# Changing a minibinder against a HIT family protein

We start with a helical minibinder of 93 residues, which lays its first and third helices against a largely loop-built surface of its target, a HIT family protein. The structures and binding effects we discuss all come from computation, not experiment.

Target sequence: MATIFTKIINGEIPGTFVYQDDVCVAFLDVSPMTEGHTMVVPREEISHWIDADQDLLDHLMAVARQIGRAQQEALDCERIGLLVVGYEVPHLHIHVLPTNSMDDFDISDRAPMQTPEQLAGPAEKIRRALERKS

Starting design: SALKLIEFFVEAAIIRYGKSELAKRQIELFAKVAREGVAERAGEFSEAELVKAVNRIALHMVDALENEEDYSEDEVRDIVEDVFDEVEAERNQ

Predicted structure:
Amino acid sequence: MATIFTKIINGEIPGTFVYQDDVCVAFLDVSPMTEGHTMVVPREEISHWIDADQDLLDHLMAVARQIGRAQQEALDCERIGLLVVGYEVPHLHIHVLPTNSMDDFDISDRAPMQTPEQLAGPAEKIRRALERKS
Amino acid sequence: SALKLIEFFVEAAIIRYGKSELAKRQIELFAKVAREGVAERAGEFSEAELVKAVNRIALHMVDALENEEDYSEDEVRDIVEDVFDEVEAERNQ
């Protein structure tokens, strides 16, 4: 069974993308912990991050770093946080989070689910910042 | 498409709220009525108008889930009808 992330990657359901390449994609979390909360997701369905090949992990981290730099430029944040969890969706994804305090890492205090319209502003800011760095 | 957007909101809502049986029933009810509403208006509304309506229906569903509402089917139909009426009224603005 394809995960929800594979369905988003394949265009079966919509996603708010900010980055794509042959290996992975990045799109906004619909229940963000902070504004601009982005997930870096390999096209390959791997459930647990420690089972991924080293080359894949290196690439995902490089993309996460690019996303984080774009977020720091585009959004009001002090630091960029990273999380890898995997209990809700068994498809490796790196959370890249604009943050201003430890309180921003509280998964139980996520925003209510948002629409693509609500996500469009932060996504466009991140995309523009990524384009300036390319 | 509007129908794909409904399925996106259903899947995302189940992930966020689906531990609650009340929430699952409400998600399924909103999805059912939204699909019916889109189908009824496919010849009268543009795809952009249908997408706008679905986004607003999704906001109503999120509000219901956050407040643990137990809407009847008739209540959800009223919400959905009101959204389509709003979108229609905004036509040409």
């Amino acid at each position: 069974m394809a995960t929800i992330f594979t369905k988003i990657i394949n265009g079966e359901i919509p996603g708010t993308f900010v980055y794509q390449d042959d290996v992975c994609v990045a799109f906004l979390d619909v229940s963000p912990m902070t504004e601009g909360h982005t997930m870096v997701v390999p096209r390959e369905e791997i459930s647990h991050w420690i089972d991924a090949d080293q080359d894949l992990l290196d690439h995902l981290m490089a993309v996460a770093r690019q996303i984080g730099r774009a977020q720091q430029e585009a959004l009001d944040c002090e630091r960029i946080g990273l999380l890898v969890v995997g209990y809700e969706v068994p498809h490796l994804h790196i959370h890249v989070l604009p943050t201003n305090s430890m309180d921003d890492f509280d998964i139980s205090d996520r925003a209510p689910m948002q629409t693509p319209e609500q996500l469009a502003g932060p996504a466009e800011k991140i995309r523009r910042a990524l384009e300036r760095k390319s | 498409s509007a129908l794909k957007l409904i399925e996106f909101f259903v899947e995302a809502a189940i992930i966020r709220y689906g531990k609650s049986e009340l929430a699952k029933r409400q998600i399924e009810l909103f999805a059912k009525v939204a699909r019916e509403g889109v189908a009824e208006r496919a010849g009268e509304f543009s795809e952009a108008e249908l997408v706008k309506a679905v986004n607003r229906i999704a906001l109503h569903m999120v509000d219901a889930l956050e407040n643990e509402e137990d809407y009847s089917e008739d209540e959800v139909r009223d919400i959905v009808e009101d959204v389509f009426d709003e979108v229609e009224a905004e036509r040409n603005q």

On binder helix 1, F8 covers the target's I13, P14 and V30, I15 meets its I4 and E88, and F9, A12 and A13 gather around its M113. On helix 3, N55, L59, V62 and E66 follow the target's stretch from P112 to E117. Each candidate is built on the best design so far, which we call the reference, and compared with it. All changes are in the binder.

## F8→W, N55→R and M61→F

Together, F8→W, N55→R and M61→F are expected to hurt. In the reference, F8 lies over target I13, P14 and V30, N55 meets target T115 and E117, and M61 grazes target M113. The candidate has no reliable placement. Tryptophan may be too bulky here, but we cannot separate the changes, and none is kept.

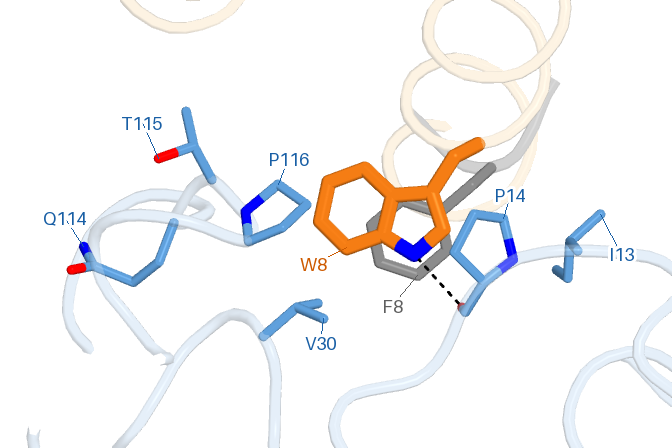
F8→W near target I13, P14 and V30, with the old side chain gray, the new one orange and target residues blue. Throughout, dashed lines are the polar contacts of just the one model drawn; some don't hold up in repeat predictions, and the text doesn't count them.

## R16→I and Y71→P

The pair R16→I and Y71→P is expected to help. R16 puts a positive charge beside target R110, whereas isoleucine rests against target S31 and M113. Binder Y17 gains a hydrogen bond to the M113 backbone, while binder A12 loosens its contact there. Relief of repulsion is plausible, though proline could contribute from its loop without steadily touching the target. This becomes the reference.

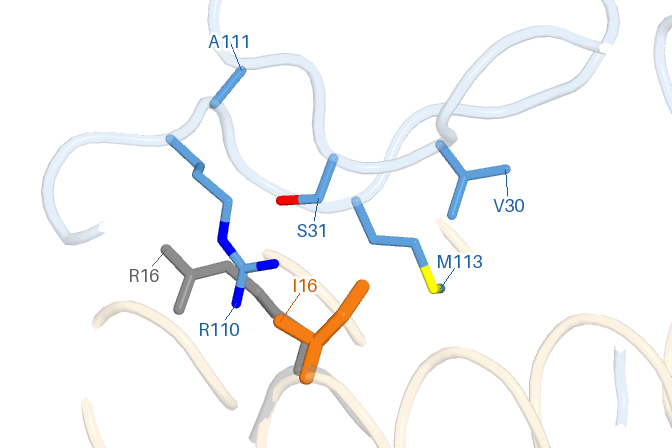
R16→I with target S31, R110 and M113.

## Y17→W

On its own, Y17→W is expected to hurt badly. Tyrosine hydrogen-bonds to the backbone of target M113, and with tryptophan the binder cannot be placed with confidence. The larger ring, lacking a hydroxyl, probably cannot reproduce that geometry. We keep tyrosine.

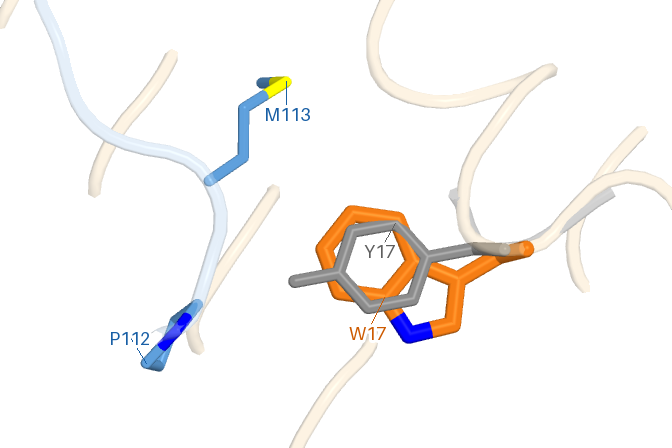
Y17→W laid onto the reference pose, beside target P112 and M113.

## I15→K and Y17→W

Combining I15→K with Y17→W is expected to hurt severely. I15 nestles among target I4, E88 and V89, and Y17 bonds to the target backbone. No dependable complex emerges after the swap. Tryptophan is damaging alone, so we learn only that lysine does not rescue it, despite the nearby acid. The reference stands.

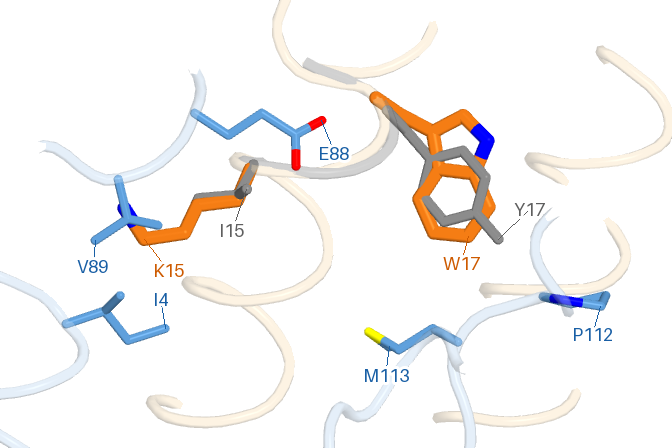
I15→K and Y17→W overlaid on the reference pose, with target I4, E88, V89 and M113.

## E11→L

The single change E11→L is expected to help. Glutamate touches target I4 and forms a salt bridge with target K7. Leucine gives up the bridge but stays against I4, and binder E7 now reaches target I13. An exposed salt bridge competes with water, so nonpolar cover for I4 may be worth more. We carry leucine forward.

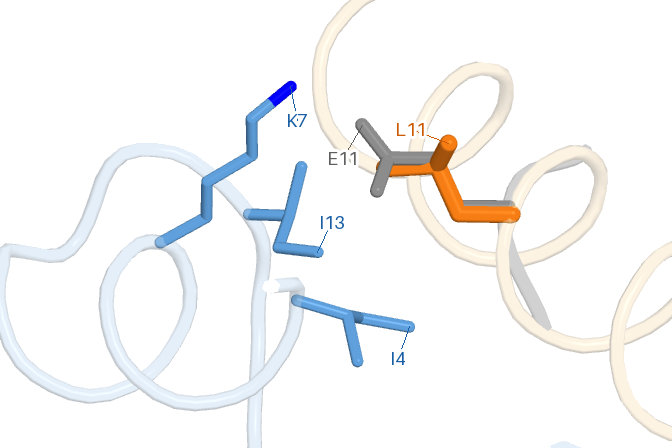
E11→L among target I4, K7 and I13.

## F9→Y and V80→A

Making F9→Y and V80→A is expected to help. In this reference F9 leans on target M113; tyrosine, longer by a hydroxyl, also reaches T115. Meanwhile binder K4 loses its hydrogen bond to target G11, and binder L5 and N55 ease off target P116 and E117. Position 80 has no lasting target contact, so this mixed picture doesn't fully explain the gain. Both changes stay.

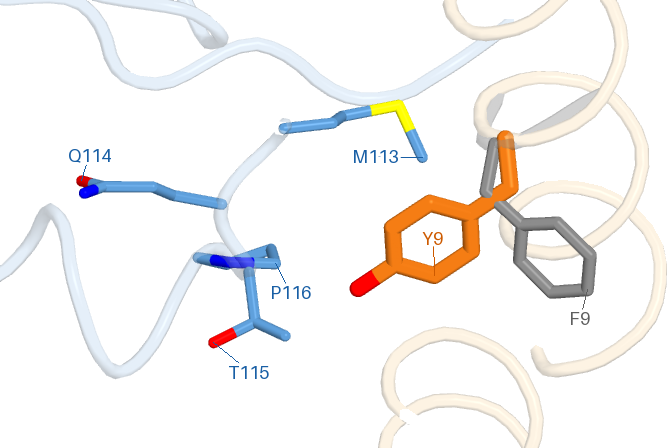
F9→Y alongside target M113, T115 and P116.

## F8→E, A12→L and E66→R

The candidate with F8→E, A12→L and E66→R is expected to hurt binding greatly. It has no trustworthy pose, so we reason from the reference. Glutamate would put charge on the target's nonpolar I13, P14 and V30. Leucine might crowd the space A12 occupies near target I4, V30 and M113, and arginine might disturb the contact with target P112. We keep none.

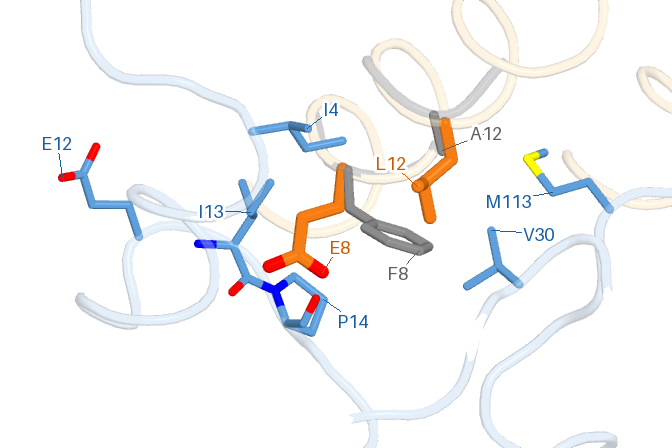
F8→E and A12→L superimposed on the reference pose, with target I13, P14, V30 and M113.

## A12→P, I15→L and E66→D

As a set, A12→P, I15→L and E66→D are expected to hurt a great deal. A12 skims the target, I15 fits against target I4, E88 and V89, and E66 meets target P112. The new arrangement is uncertain. Proline within a helix is a natural suspect because it breaks backbone hydrogen bonding, but the subtler changes may matter too. The reference holds.

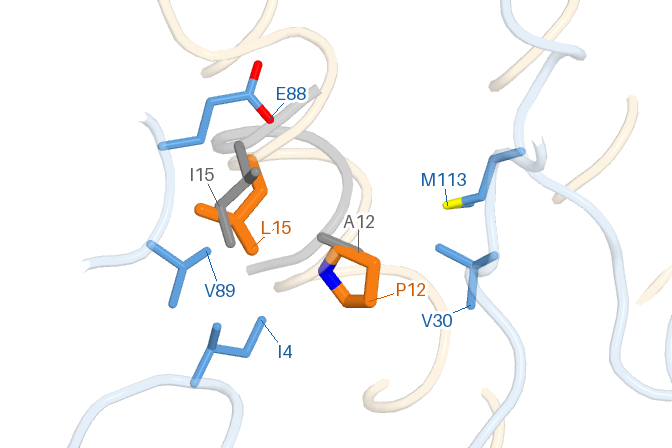
I15→L and A12→P near target I4, E88, V89 and M113.

## L5→M, F8→M and L11→H

With L5→M, F8→M and L11→H, binding is expected to stay about the same. M5 sits more firmly on target P14 and P116, while M8 keeps target I13 and P14 but loses V30. H11 retains target I4, adds I13 and hydrogen-bonds to K7. Binder K4 regains its backbone bond, but binder E7 loses both target I13 and a salt bridge to target K7. Gains and losses seem to cancel, and we retain the reference.

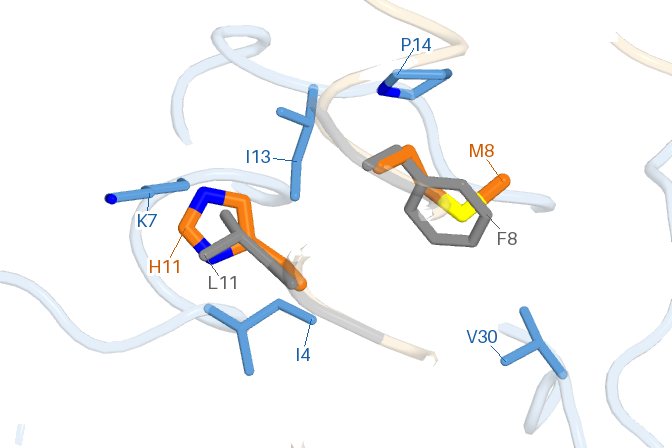
F8→M and L11→H with target I4, K7, I13, P14 and V30.

## I16→N and M61→I

Introducing I16→N and M61→I is expected to hurt sharply. I16 lies against target S31 and M113, which M61 only brushes, and the candidate finds no convincing position. Polar asparagine may be a poor partner for methionine, though the change at 61 could also disturb helix 3. Neither is retained.

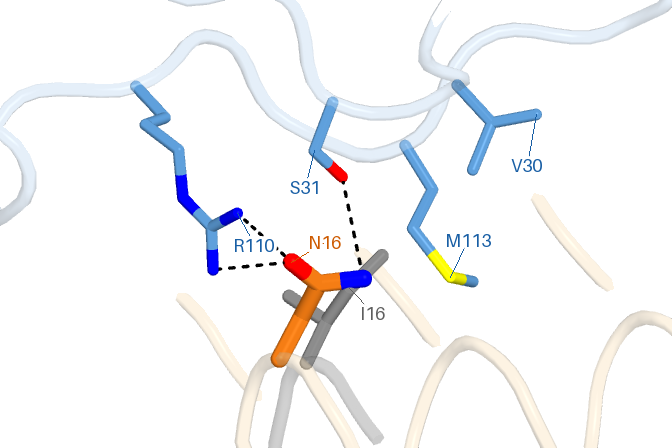
I16→N beside target S31, R110 and M113.

## L5→F and F8→K

L5→F with F8→K is expected to hurt heavily. L5 lightly contacts target P14 and P116, while F8 covers target I13, P14 and V30. We have no reliable view of the new contacts. As with glutamate, charge at position 8 may suit this patch poorly, although neither candidate isolates it. We stay with the reference.

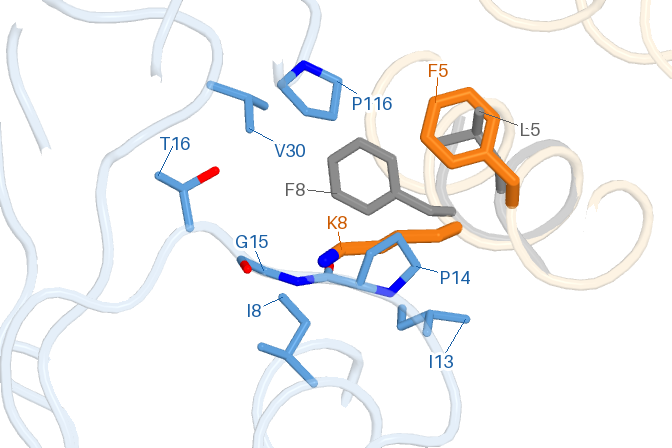
F8→K and L5→F placed on the reference pose, near target I13, P14, V30 and P116.

## A2→V and N55→D

Taken together, A2→V and N55→D are expected to help. N55 only skirts target T115, P116 and E117; aspartate settles against T115, but brings its negative charge near E117. Neither residue at position 2 holds a target contact. The contacts leave the benefit partly unexplained, and both changes enter the reference.

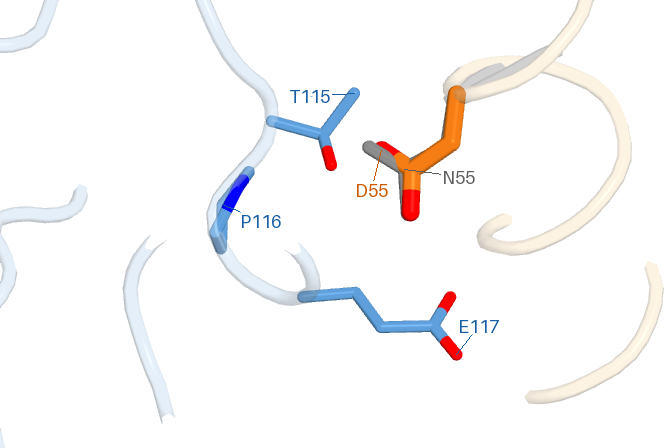
N55→D next to target T115, P116 and E117.

## F8→L, L22→S and E81→D

The combination F8→L, L22→S and E81→D is expected to help. Leucine keeps target I13 and P14 while releasing V30, and binder Y9 gains target P116. Positions 22 and 81 have no stable target contact before or after. An aromatic ring thus appears unnecessary at 8, though we cannot credit leucine alone. All three go forward.

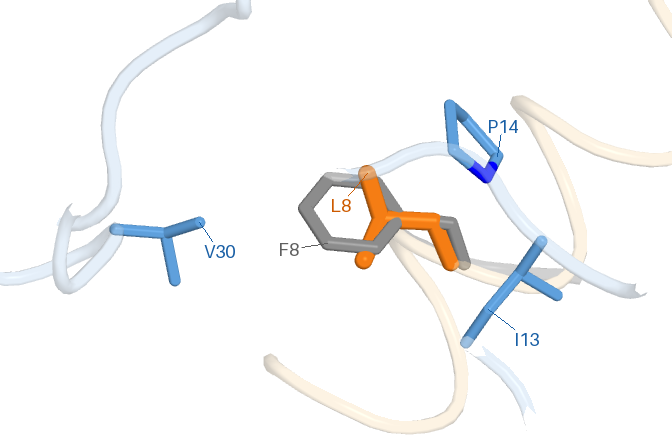
F8→L against target I13, P14 and V30.

## I15→E and V62→W

Pairing I15→E with V62→W is expected to hurt badly. I15 adjoins target I4, E88 and V89, and V62 rests on target M113. With no credible complex to inspect, we can suggest that glutamate repels E88, or that tryptophan overfills valine's space. Both are dropped.

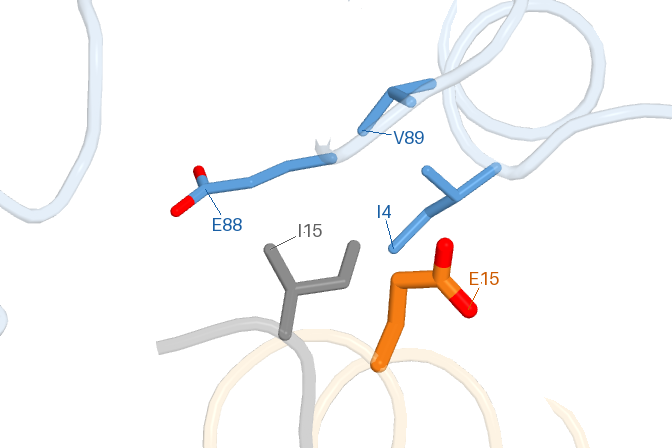
I15→E with target I4, E88 and V89.

## E7→Q and K19→R

The changes E7→Q and K19→R are expected to hurt. Neutral glutamine still touches target I13 but loses the salt bridge to target K7. K19 sits near the like-charged target R110, whereas arginine makes no persistent contact. The lost bridge seems the likelier cause, and the reference is unchanged.

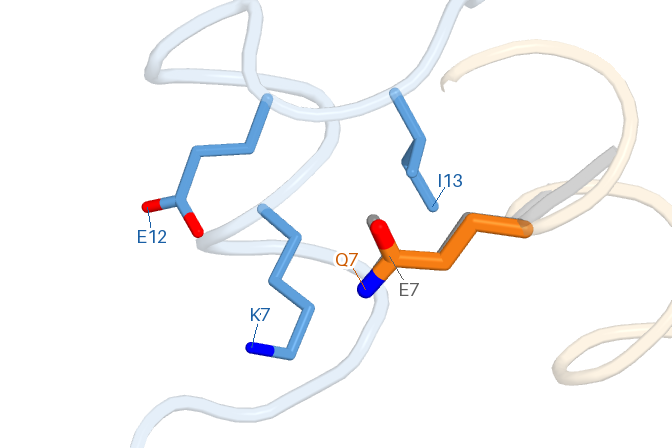
E7→Q near target K7, E12 and I13.

## Y17→L and M61→W

A candidate carrying Y17→L and M61→W is expected to hurt binding severely. Leucine's side chain cannot make tyrosine's hydrogen bond to target M113, and tryptophan adds bulk where M61 just reaches that residue. No clear binding arrangement results. This fits a need for tyrosine, without clearing the other change. We take neither.

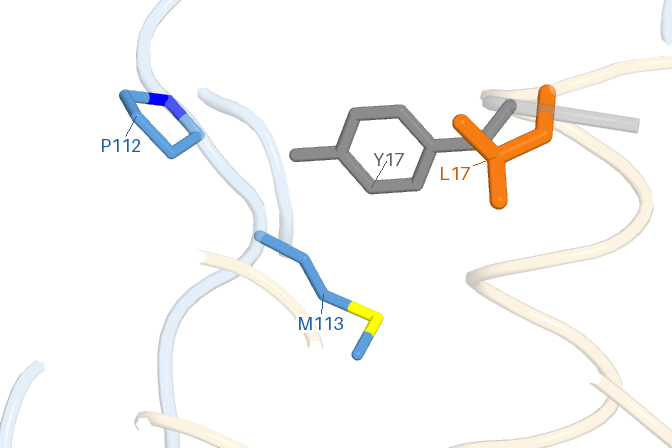
Y17→L overlaid on the reference pose, with target P112 and M113.

## D55→S and V62→M

Jointly, D55→S and V62→M are expected to hurt greatly. D55 contacts target T115 near E117, and V62 abuts target M113. The candidate's placement is unresolved. Serine may offer T115 too little surface, or long, flexible methionine may fit worse than compact valine. The reference remains.

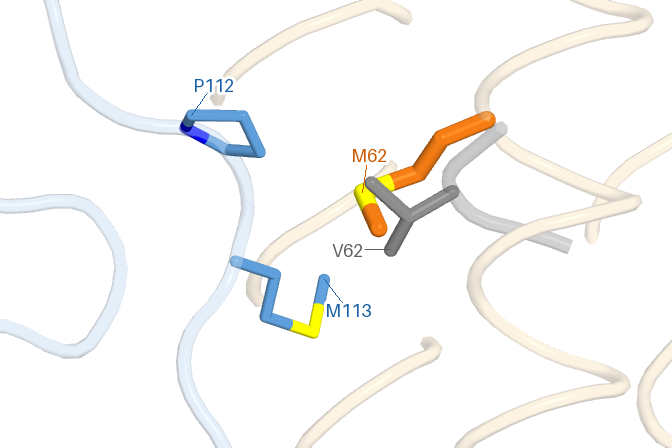
V62→M beside target P112 and M113.

## K4→R and Y9→F

K4→R plus Y9→F is expected to hurt a great deal. In this reference, K4 bonds to the backbone of target G11 and lies along E12, while Y9 spans target M113, T115 and P116. The candidate lacks a dependable pose. Earlier designs accommodate F9, so arginine or the altered surroundings may be responsible; the contacts don't settle it. Neither change is kept.

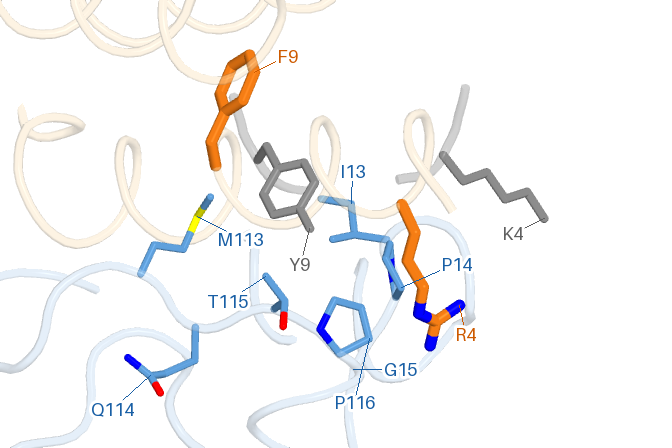
Y9→F and K4→R with target I13, P14, M113, T115 and P116.

## The resulting design and what the target favors

The best design carries A2→V, F8→L, F9→Y, E11→L, R16→I, L22→S, N55→D, Y71→P, V80→A and E81→D. Together they are expected to help greatly relative to the start, and the interface is predicted with confidence.

Final design: SVLKLIELYVLAAIIIYGKSESAKRQIELFAKVAREGVAERAGEFSEAELVKAVDRIALHMVDALENEEDPSEDEVRDIADDVFDEVEAERNQ

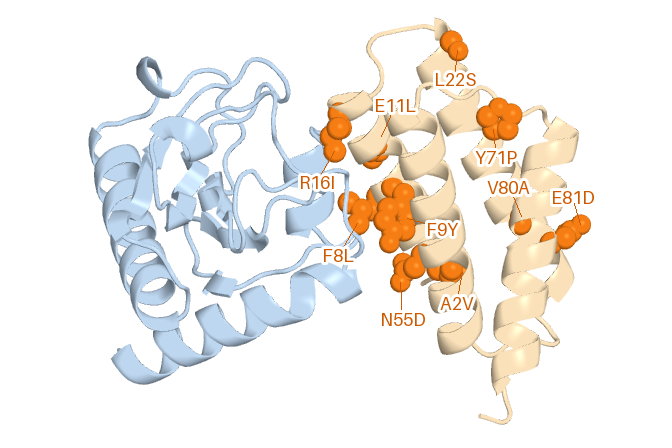
The whole final complex, with the target pale blue, the binder pale orange and side chains that differ from the start as orange spheres.

The predictions favor a nonpolar face of medium-sized side chains on binder helix 1: L8 on target I13 and P14, L11 on target I4, I15 among target I4, E88 and V89, and I16 against target S31 and M113. They also favor surrounding target M113, with binder Y9, small A13 and compact V62 against it and Y17 bonding to its backbone. Around this core, binder K4 bonds to target G11 and binder E7 pairs with target K7. On helix 3, D55 and L59 meet target T115, and E66 meets target P112.

They disfavor charge at binder positions 8 and 15, arginine or asparagine at 16, proline at 12, tryptophan at 8, larger residues at 62, and replacing Y17. Only the preferences for leucine over glutamate at 11 and tyrosine over tryptophan at 17 rest on single changes; the others we infer from changes made together.